# Reshaping a minibinder against a DinB-like protein

The starting design was a 75-residue minibinder with two helices, and it had no well-defined way of sitting on its target, a DinB-like domain-containing protein from Chloroflexota. All structures and binding outcomes here were computed, so they are predictions rather than measurements.

Target sequence: MDFRDVTLQAIVDFSTQLDAALDGLTPEQWRWRPAPNANHIMWTVWHLTRIEDMWINWYLSDNGERWKTRGWAEKFGMPPDDRWGVGDTTEQVGSFPEVAAEIVAGYRADVLESVGPVIRALSEADLETTNPDRSPLPHPRPAPTFNWVLARIPVECSQHIGQVAYIRGLMPDQEGWRG

Starting binder: SAAEAFLEAMIEQFAERLAELREAIRKVAESNDPEDKVRLFFLMSELQQLARYLAKFLAYREEQREEEEEEEEGG

Predicted complex (target, then binder):
């Protein structure tokens, strides 16, 4: 088992956990907020998926983000731009479009499908590579190594899936939901 | 090795989130705003999951090292 296997196993495991956390949510529950300035599940899932897409398809490979190349921005009713959600305001979260669960699942599945081929194409020599022209990190932060990115993706997954499960457990009709 | 470099990167990511936890705890201690407590709870939940995945990776590395040593000793 190498770094590619561990990274891929983590992403797949997290995707399965996320499926369970999303199963059976109504449109109202997808947009439910536990507090006035908190995120909701729709925004959180979109944000996580956009970050995975950007790292996998834009930074680690030349595929191009599926958000832009596969028509997902249009299906969400959003522009095909570089708003990944980092730095979104409370108002931007609150105004996030109401998107059918099937469209969200389709975008997630399309991005997940790209993960294996991209990761398996990386060699040990690639770990120290950077892609300065495609870094999403704000100046003056340097472009991260591919190694840093591979470690970052599971961290992003864990962070946002934990947030989804927690939000669900706070809903009046889902009290104590734990997966 | 690639496995060791990846472990170091994972530890660095965890350390960054742990520093954010320390700052979140400080803010809660200075404020009784319920929103600060919610943010702290989310961060604590995340760090618990990351610690589990770090421990899982360390166990896999230890198993791989043991298998390699047994193969070398048996070969």
């Amino acid at each position: 088992m190498d770094f590619r296997d561990v990274t891929l196993q983590a992403i797949v495991d997290f995707s399965t956990q996320l499926d369970a956390a999303l199963d059976g949510l109504t449109p109202e529950q997808w947009r439910w907020r536990p507090a006035p300035n908190a995120n909701h599940i729709m925004w959180t899932v979109w944000h996580l998926t956009r970050i995975e897409d950007m790292w996998i398809n834009w930074y680690l490979s030349d595929n191009g983000e599926r958000w832009k190349t596969r028509g997902w921005a249009e299906k969400f009713g959003m522009p095909p731009d570089d708003r990944w959600g980092v730095g979104d305001t409370t108002e931007q979260v609150g105004s996030f479009p109401e998107v059918a669960a099937e469209i969200v699942a389709g975008y997630r599945a399309d991005v997940l499908e790209s993960v294996g081929p991209v990761i398996r194409a990386l060699s040990e020599a690639d770990l120290e590579t950077t892609n300065p022209d495609r870094s999403p990190l704000p100046h003056p932060r340097p472009a991260p190594t591919f190694n840093w990115v591979l470690a970052r993706i599971p961290v992003e997954c864990s962070q946002h899936i934990g947030q989804v499960a927690y939000i669900r457990g706070l809903m009046p009709d889902q009290e104590g939901w734990r997966g | 090795s690639a496995a060791e470099a990846f472990l170091e990167a994972m530890i660095e990511q965890f350390a960054e989130r742990l520093a954010e936890l320390r700052e979140a705890i400080r803010k809660v201690a200075e404020s009784n705003d319920p929103e600060d407590k919610v943010r702290l709870f989310f961060l604590m939940s995340e760090l618990q999951q990351l610690a589990r995945y770090l421990a899982k990776f360390l166990a896999y590395r230890e198993e791989q090292r043991e298998e390699e040593e047994e193969e070398e000793e048996g070969g």

Each step made swaps in the binder and was compared with the parent, the best design up to that point.

1. The opening swaps were A3->L in the first helix and E46->Q in the second. With the binder unplaced, neither old residue had dependable contacts. Predicted affinity rose, and this design became the parent. The binder now had a defined position, with L3 against the target's D2 and F3, and Q46 hydrogen bonded to the target's Q159 and Q163. A larger nonpolar group and a neutral amide may have anchored separate patches, though their shares cannot be separated.

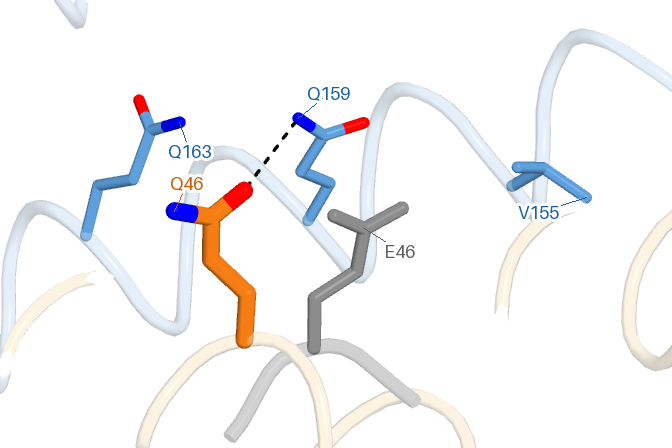
E46->Q beside the target's V155, Q159 and Q163, with the old side chain gray, the new one orange and target residues blue. These views use one predicted model apiece and draw its polar contacts as dashes; the text counts only contacts that most of the models share.

2. L3->V shortened the side chain resting on the target's D2 and F3, while K56->V, in the second helix, replaced a lysine salt-bridged to the target's D13. The pair was predicted to destabilize the complex and was dropped. The binder no longer settled in one place, perhaps because valine has less reach than leucine and no charge to offer an aspartate.

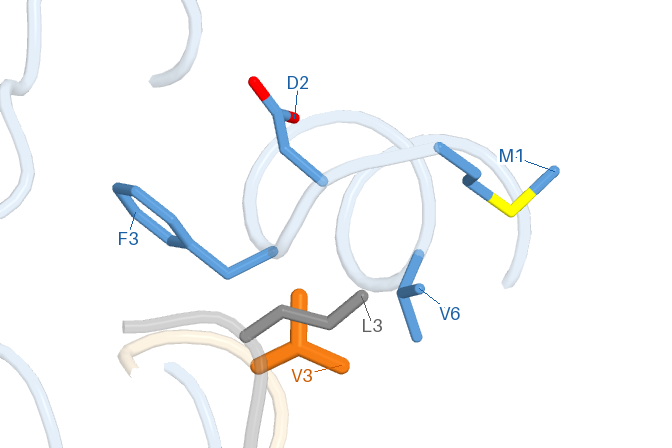
L3->V with the target's M1, D2, F3 and V6.

3. Next came E35->Y and Q49->H, both in the second helix. E35 had only grazed the target's loop at P36 and N37, whereas Q49 hydrogen bonded to the target's Q17 and lay against S158. The predicted effect was negative, so the parent stayed. With no reliable placement, there were no new contacts to explain it, though a rigid ring may fit poorly where flexible glutamine had been.

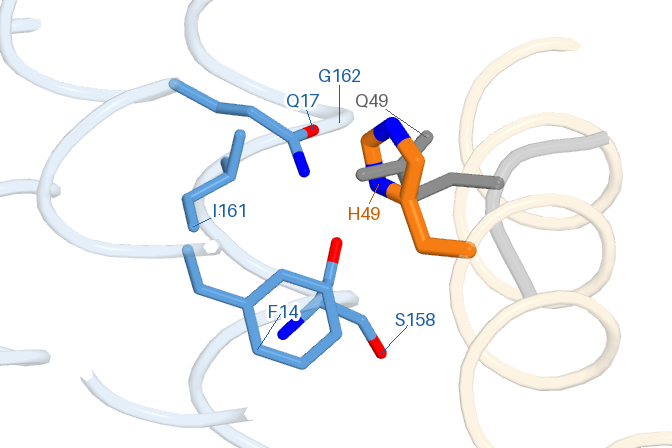
Q49->H near the target's F14, Q17, S158, I161 and G162.

4. F6->L changed a first-helix residue nestled among the target's F3, V6, L150 and A151. Y53->W changed a second-helix residue that hydrogen bonded to the target's D13 and Q17 and touched its F14. Together they were predicted to boost binding, and both were kept. L6 held most of the nonpolar patch and added a backbone hydrogen bond to the target's N147, while W53 lay across the target's A10, D13 and F14. Better nonpolar fit may have outweighed the loss of the tyrosine's hydrogen bonds and of the one from binder Q49.

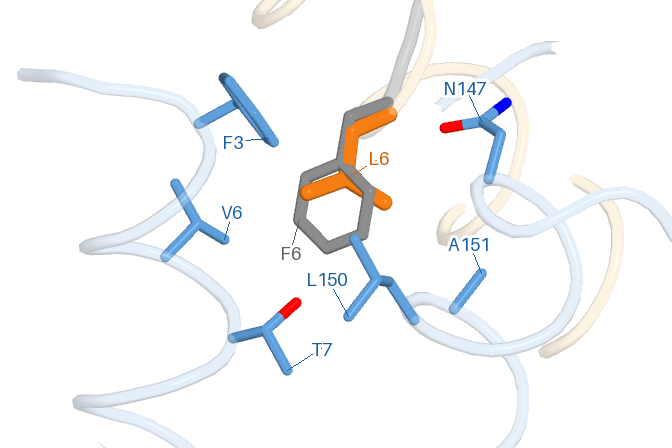
F6->L among the target's F3, V6, T7, N147, L150 and A151.

5. M10->I and F41->M followed, one in each helix. M10 had touched the target's V6, T7 and A151, and F41 its Y166. Predicted affinity went up, giving a new parent. I10 retained only A151, M41 stayed on Y166, and binder L7 picked up the target's V6. The contacts do not clearly account for the gain, although a compact isoleucine may have let the helix settle more comfortably.

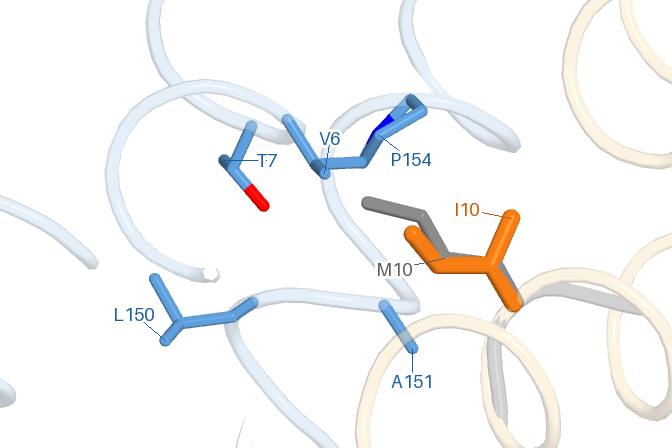
M10->I with the target's V6, T7, L150, A151 and P154.

6. This step paired A5->K with F42->N. In the first helix, A5 made a backbone hydrogen bond to the target's N147; in the second, F42 covered the target's Q163, Y166 and I167. The combination was predicted to diminish binding and was set aside. K5 formed a salt bridge with the target's E128, but N42 lost I167, and binder L3, L7 and F14 each lost a contact. The new charge pair apparently could not offset looser packing in this parent.

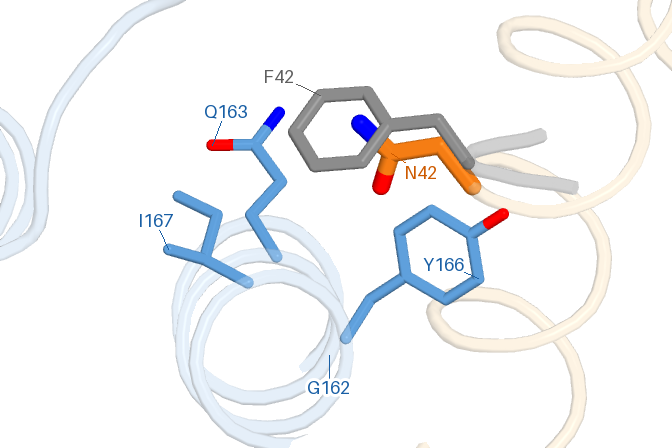
F42->N beside the target's G162, Q163, Y166 and I167.

7. L6->D put an acid where leucine met the target's F3, L150 and A151, and Q49->L replaced a glutamine lying on the target's S158 and G162. Predicted affinity fell sharply, and the parent stood. The binder lost its defined position. Burying a charge among nonpolar side chains is usually costly, which makes D6 the likelier cause, though L49 may have contributed.

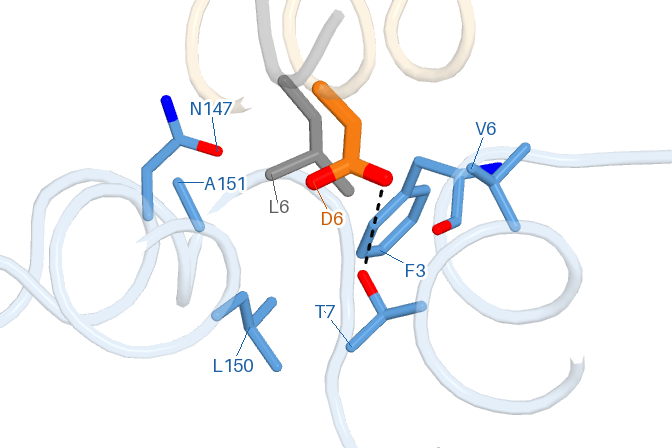
L6->D among the target's F3, V6, T7, N147, L150 and A151.

8. F14->H was combined with F42->N. Binder F14, in the first helix, rested on the target's P154, V155 and S158, and F42 on its Q163, Y166 and I167. The predicted effect was strongly negative, and neither swap was retained. H14 still touched P154 and V155 and hydrogen bonded to S158, but N42 reached only Y166, and binder Q46 lost its bond to the target's Q163. A polar ring may be a poor cover for proline and valine, even with a hydrogen bond added.

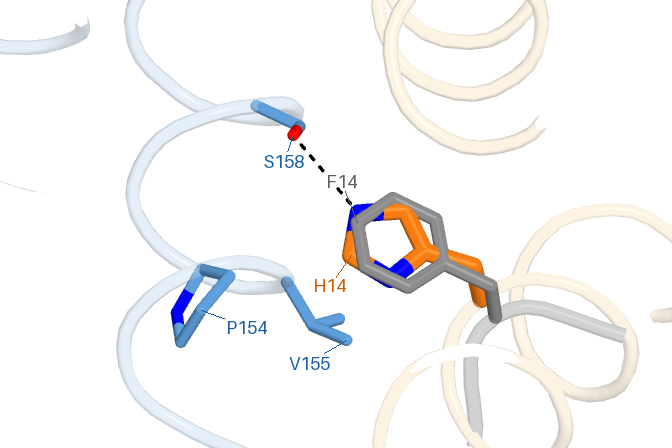
F14->H against the target's P154, V155 and S158.

9. A5->K was tried with Y60->L. A5 had its backbone bond to the target's N147, and Y60, far along the second helix, touched the target's M1. These swaps were predicted to stabilize the complex and were carried forward. K5 traded that backbone bond for a salt bridge with the target's E128, L60 stayed on M1, and binder L6 regained the target's V6. The charge pair plausibly helped, but it had also formed in step 6, so it was no guarantee alone.

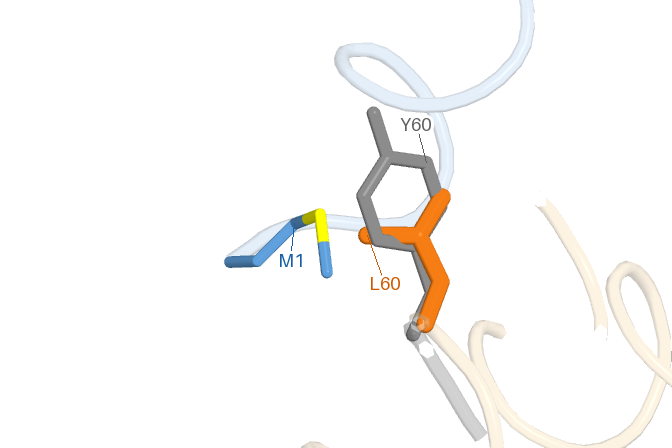
Y60->L next to the target's M1.

10. Q13->Y and F14->Y changed neighbors in the first helix. Q13 had hydrogen bonded to the backbone of the target's W148 and packed against W148, A151 and R152, while F14 covered the target's P154, V155 and S158. Predicted affinity fell, leaving the parent in place. Y13 kept the packing but lost the backbone bond, and Y14 added hydrogen bonds to S158 and the P154 backbone. As with histidine, extra polarity at position 14 may not have repaid the cost of shedding water.

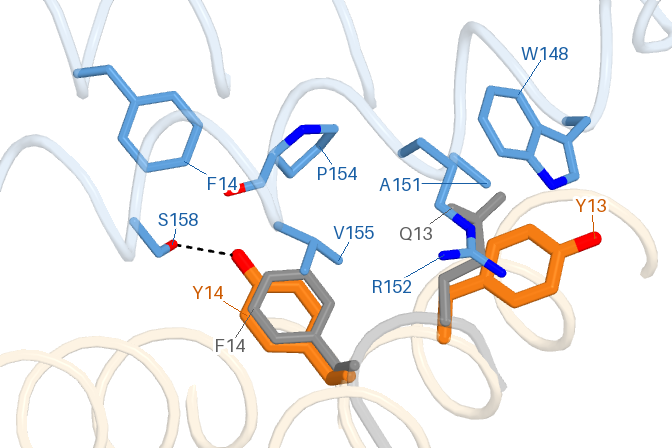
Q13->Y and F14->Y with the target's F14, W148, A151, R152, P154, V155 and S158.

11. R17->E reversed a first-helix charge close to the target's R152, at a residue that also touched V155 and hydrogen bonded to Q159. L50->M changed a second-helix contact with the target's V155. The predicted effect was positive, and this became the parent. E17 formed a salt bridge with R152 and kept its other contacts, while M50 lay on the target's S158 and Q159. Turning repulsion into attraction is the natural explanation, although the methionine may share the credit.

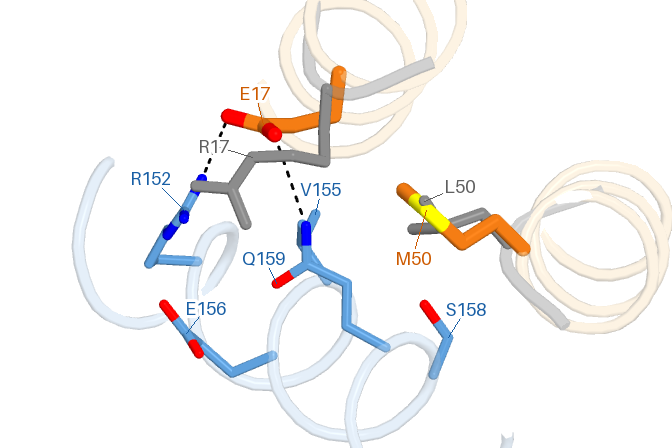
R17->E and L50->M near the target's R152, V155, E156, S158 and Q159.

12. L7->I altered a first-helix residue touching the target's V6, and F42->Y added a hydroxyl to the ring on the target's Q163 and Y166. The pair was predicted to diminish binding greatly and was discarded. Y42 hydrogen bonded to the backbone of the target's N39, but I7 had no lasting contact, binder L6 left the target's V6, and binder F14 left its P154 and V155. Either swap could have nudged the first helix off its nonpolar footing.

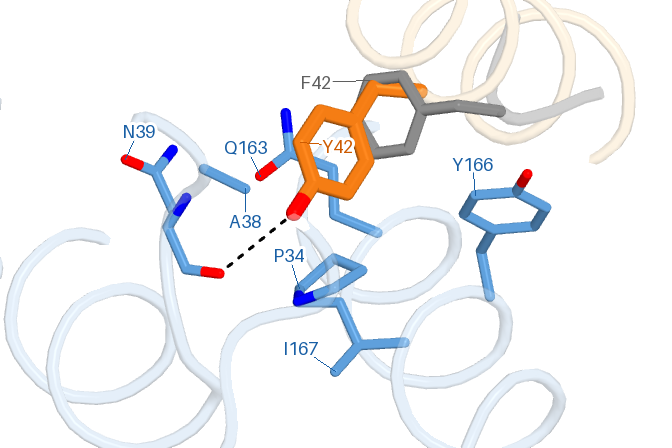
F42->Y with the target's P34, A38, N39, Q163, Y166 and I167.

13. F42->N was joined by Q49->N. F42 had been resting on the target's Q163 and Y166, and Q49 on its I161 and G162. Predicted affinity dropped steeply, so the parent remained. N42 kept both contacts, while the shorter N49 instead hydrogen bonded to the target's Q17 and S158 backbone. Other polar links appeared, yet binder L6, L7 and F14 each lost packing, suggesting that the new bonds came at the expense of nonpolar fit.

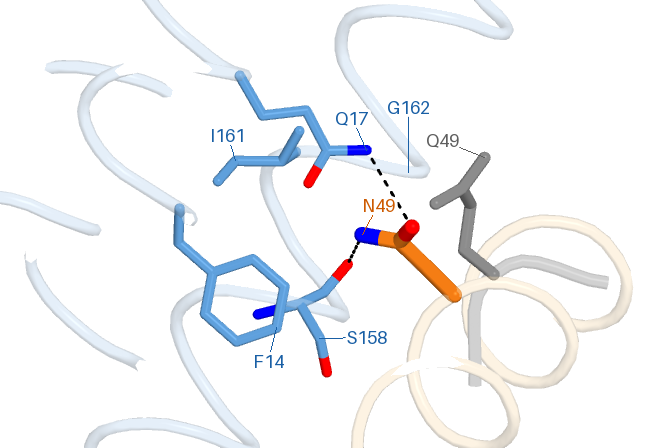
Q49->N near the target's F14, Q17, S158, I161 and G162.

14. A2->E and L6->G both lay near the start of the first helix. A2 had touched the target's F3 and E124, and L6 its F3, V6, L150 and A151. They were predicted to destabilize the complex severely and were not kept. The binder again lacked a settled position. Glycine probably emptied the nonpolar patch and loosened the helix, while E2 may have been repelled by E124.

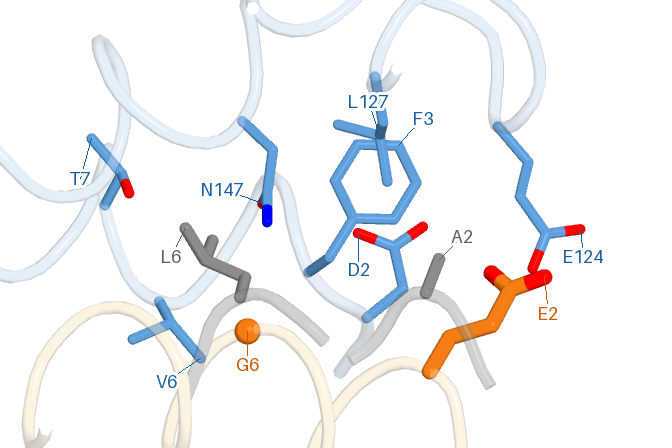
A2->E and L6->G with the target's D2, F3, V6, T7, E124, L127 and N147.

15. F42->N was paired with E69->A. F42 sat on the target's Q163 and Y166, while E69, late in the second helix, had no regular partner on the target. Predicted affinity rose, and both swaps were kept. N42 touched only Y166 and A69 stayed out of contact, but binder E35 hydrogen bonded to the target's N37, and binder V38 met its P34 and A35. The smaller residue may have let the helix approach that loop. Since N42 had also appeared in three unsuccessful pairs, its effect remains uncertain.

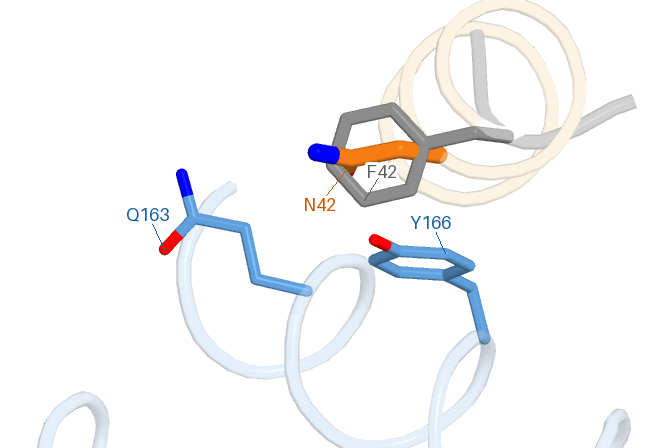
F42->N beside the target's Q163 and Y166.

The design from step 15 was the best overall, with a confidently modelled interface and far higher predicted affinity than the start.

Final binder: SALEKLLEAIIEQFAEELAELREAIRKVAESNDPEDKVRLMNLMSQLQQMARWLAKFLALREEQREEEAEEEEGG

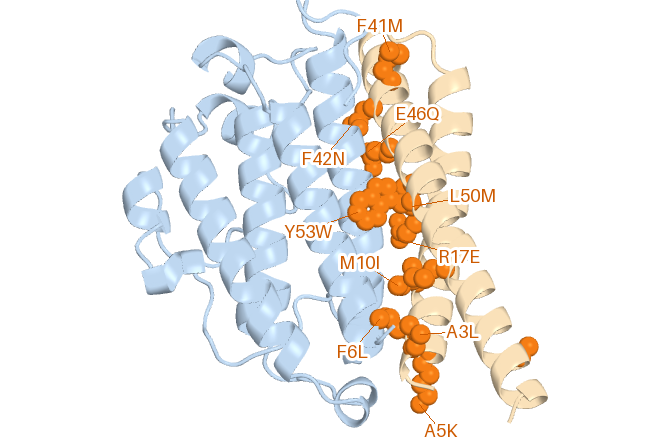
The final complex, with the target pale blue, the binder pale orange and side chains that differ from the start as orange spheres.

The predictions favor a binder with a nonpolar core contact and well-matched charges around it, though every swap was tested in a pair. On the first helix, that means leucine at 6 for the target's F3, V6, L150 and A151, supported by binder L3, L7 and I10, and phenylalanine at 14 over the target's P154 and V155. Nearby, they favor lysine at 5 facing the target's E128, glutamate at 17 facing its R152, and glutamine at 13 for its W148 backbone.

On the second helix, they favor tryptophan at 53 against the target's A10, F14 and P154, and glutamines at 46 and 49 along its Q159 to Q163 stretch. Binder M50 and L60 add flanking contacts, while position 42 near the target's Y166 seems to depend on context. The changes to avoid are an acid or glycine at 6, a polar ring at 14, replacing Q49, like charges near the target's R152 or E124, and hydrogen bonds gained at the cost of first-helix packing.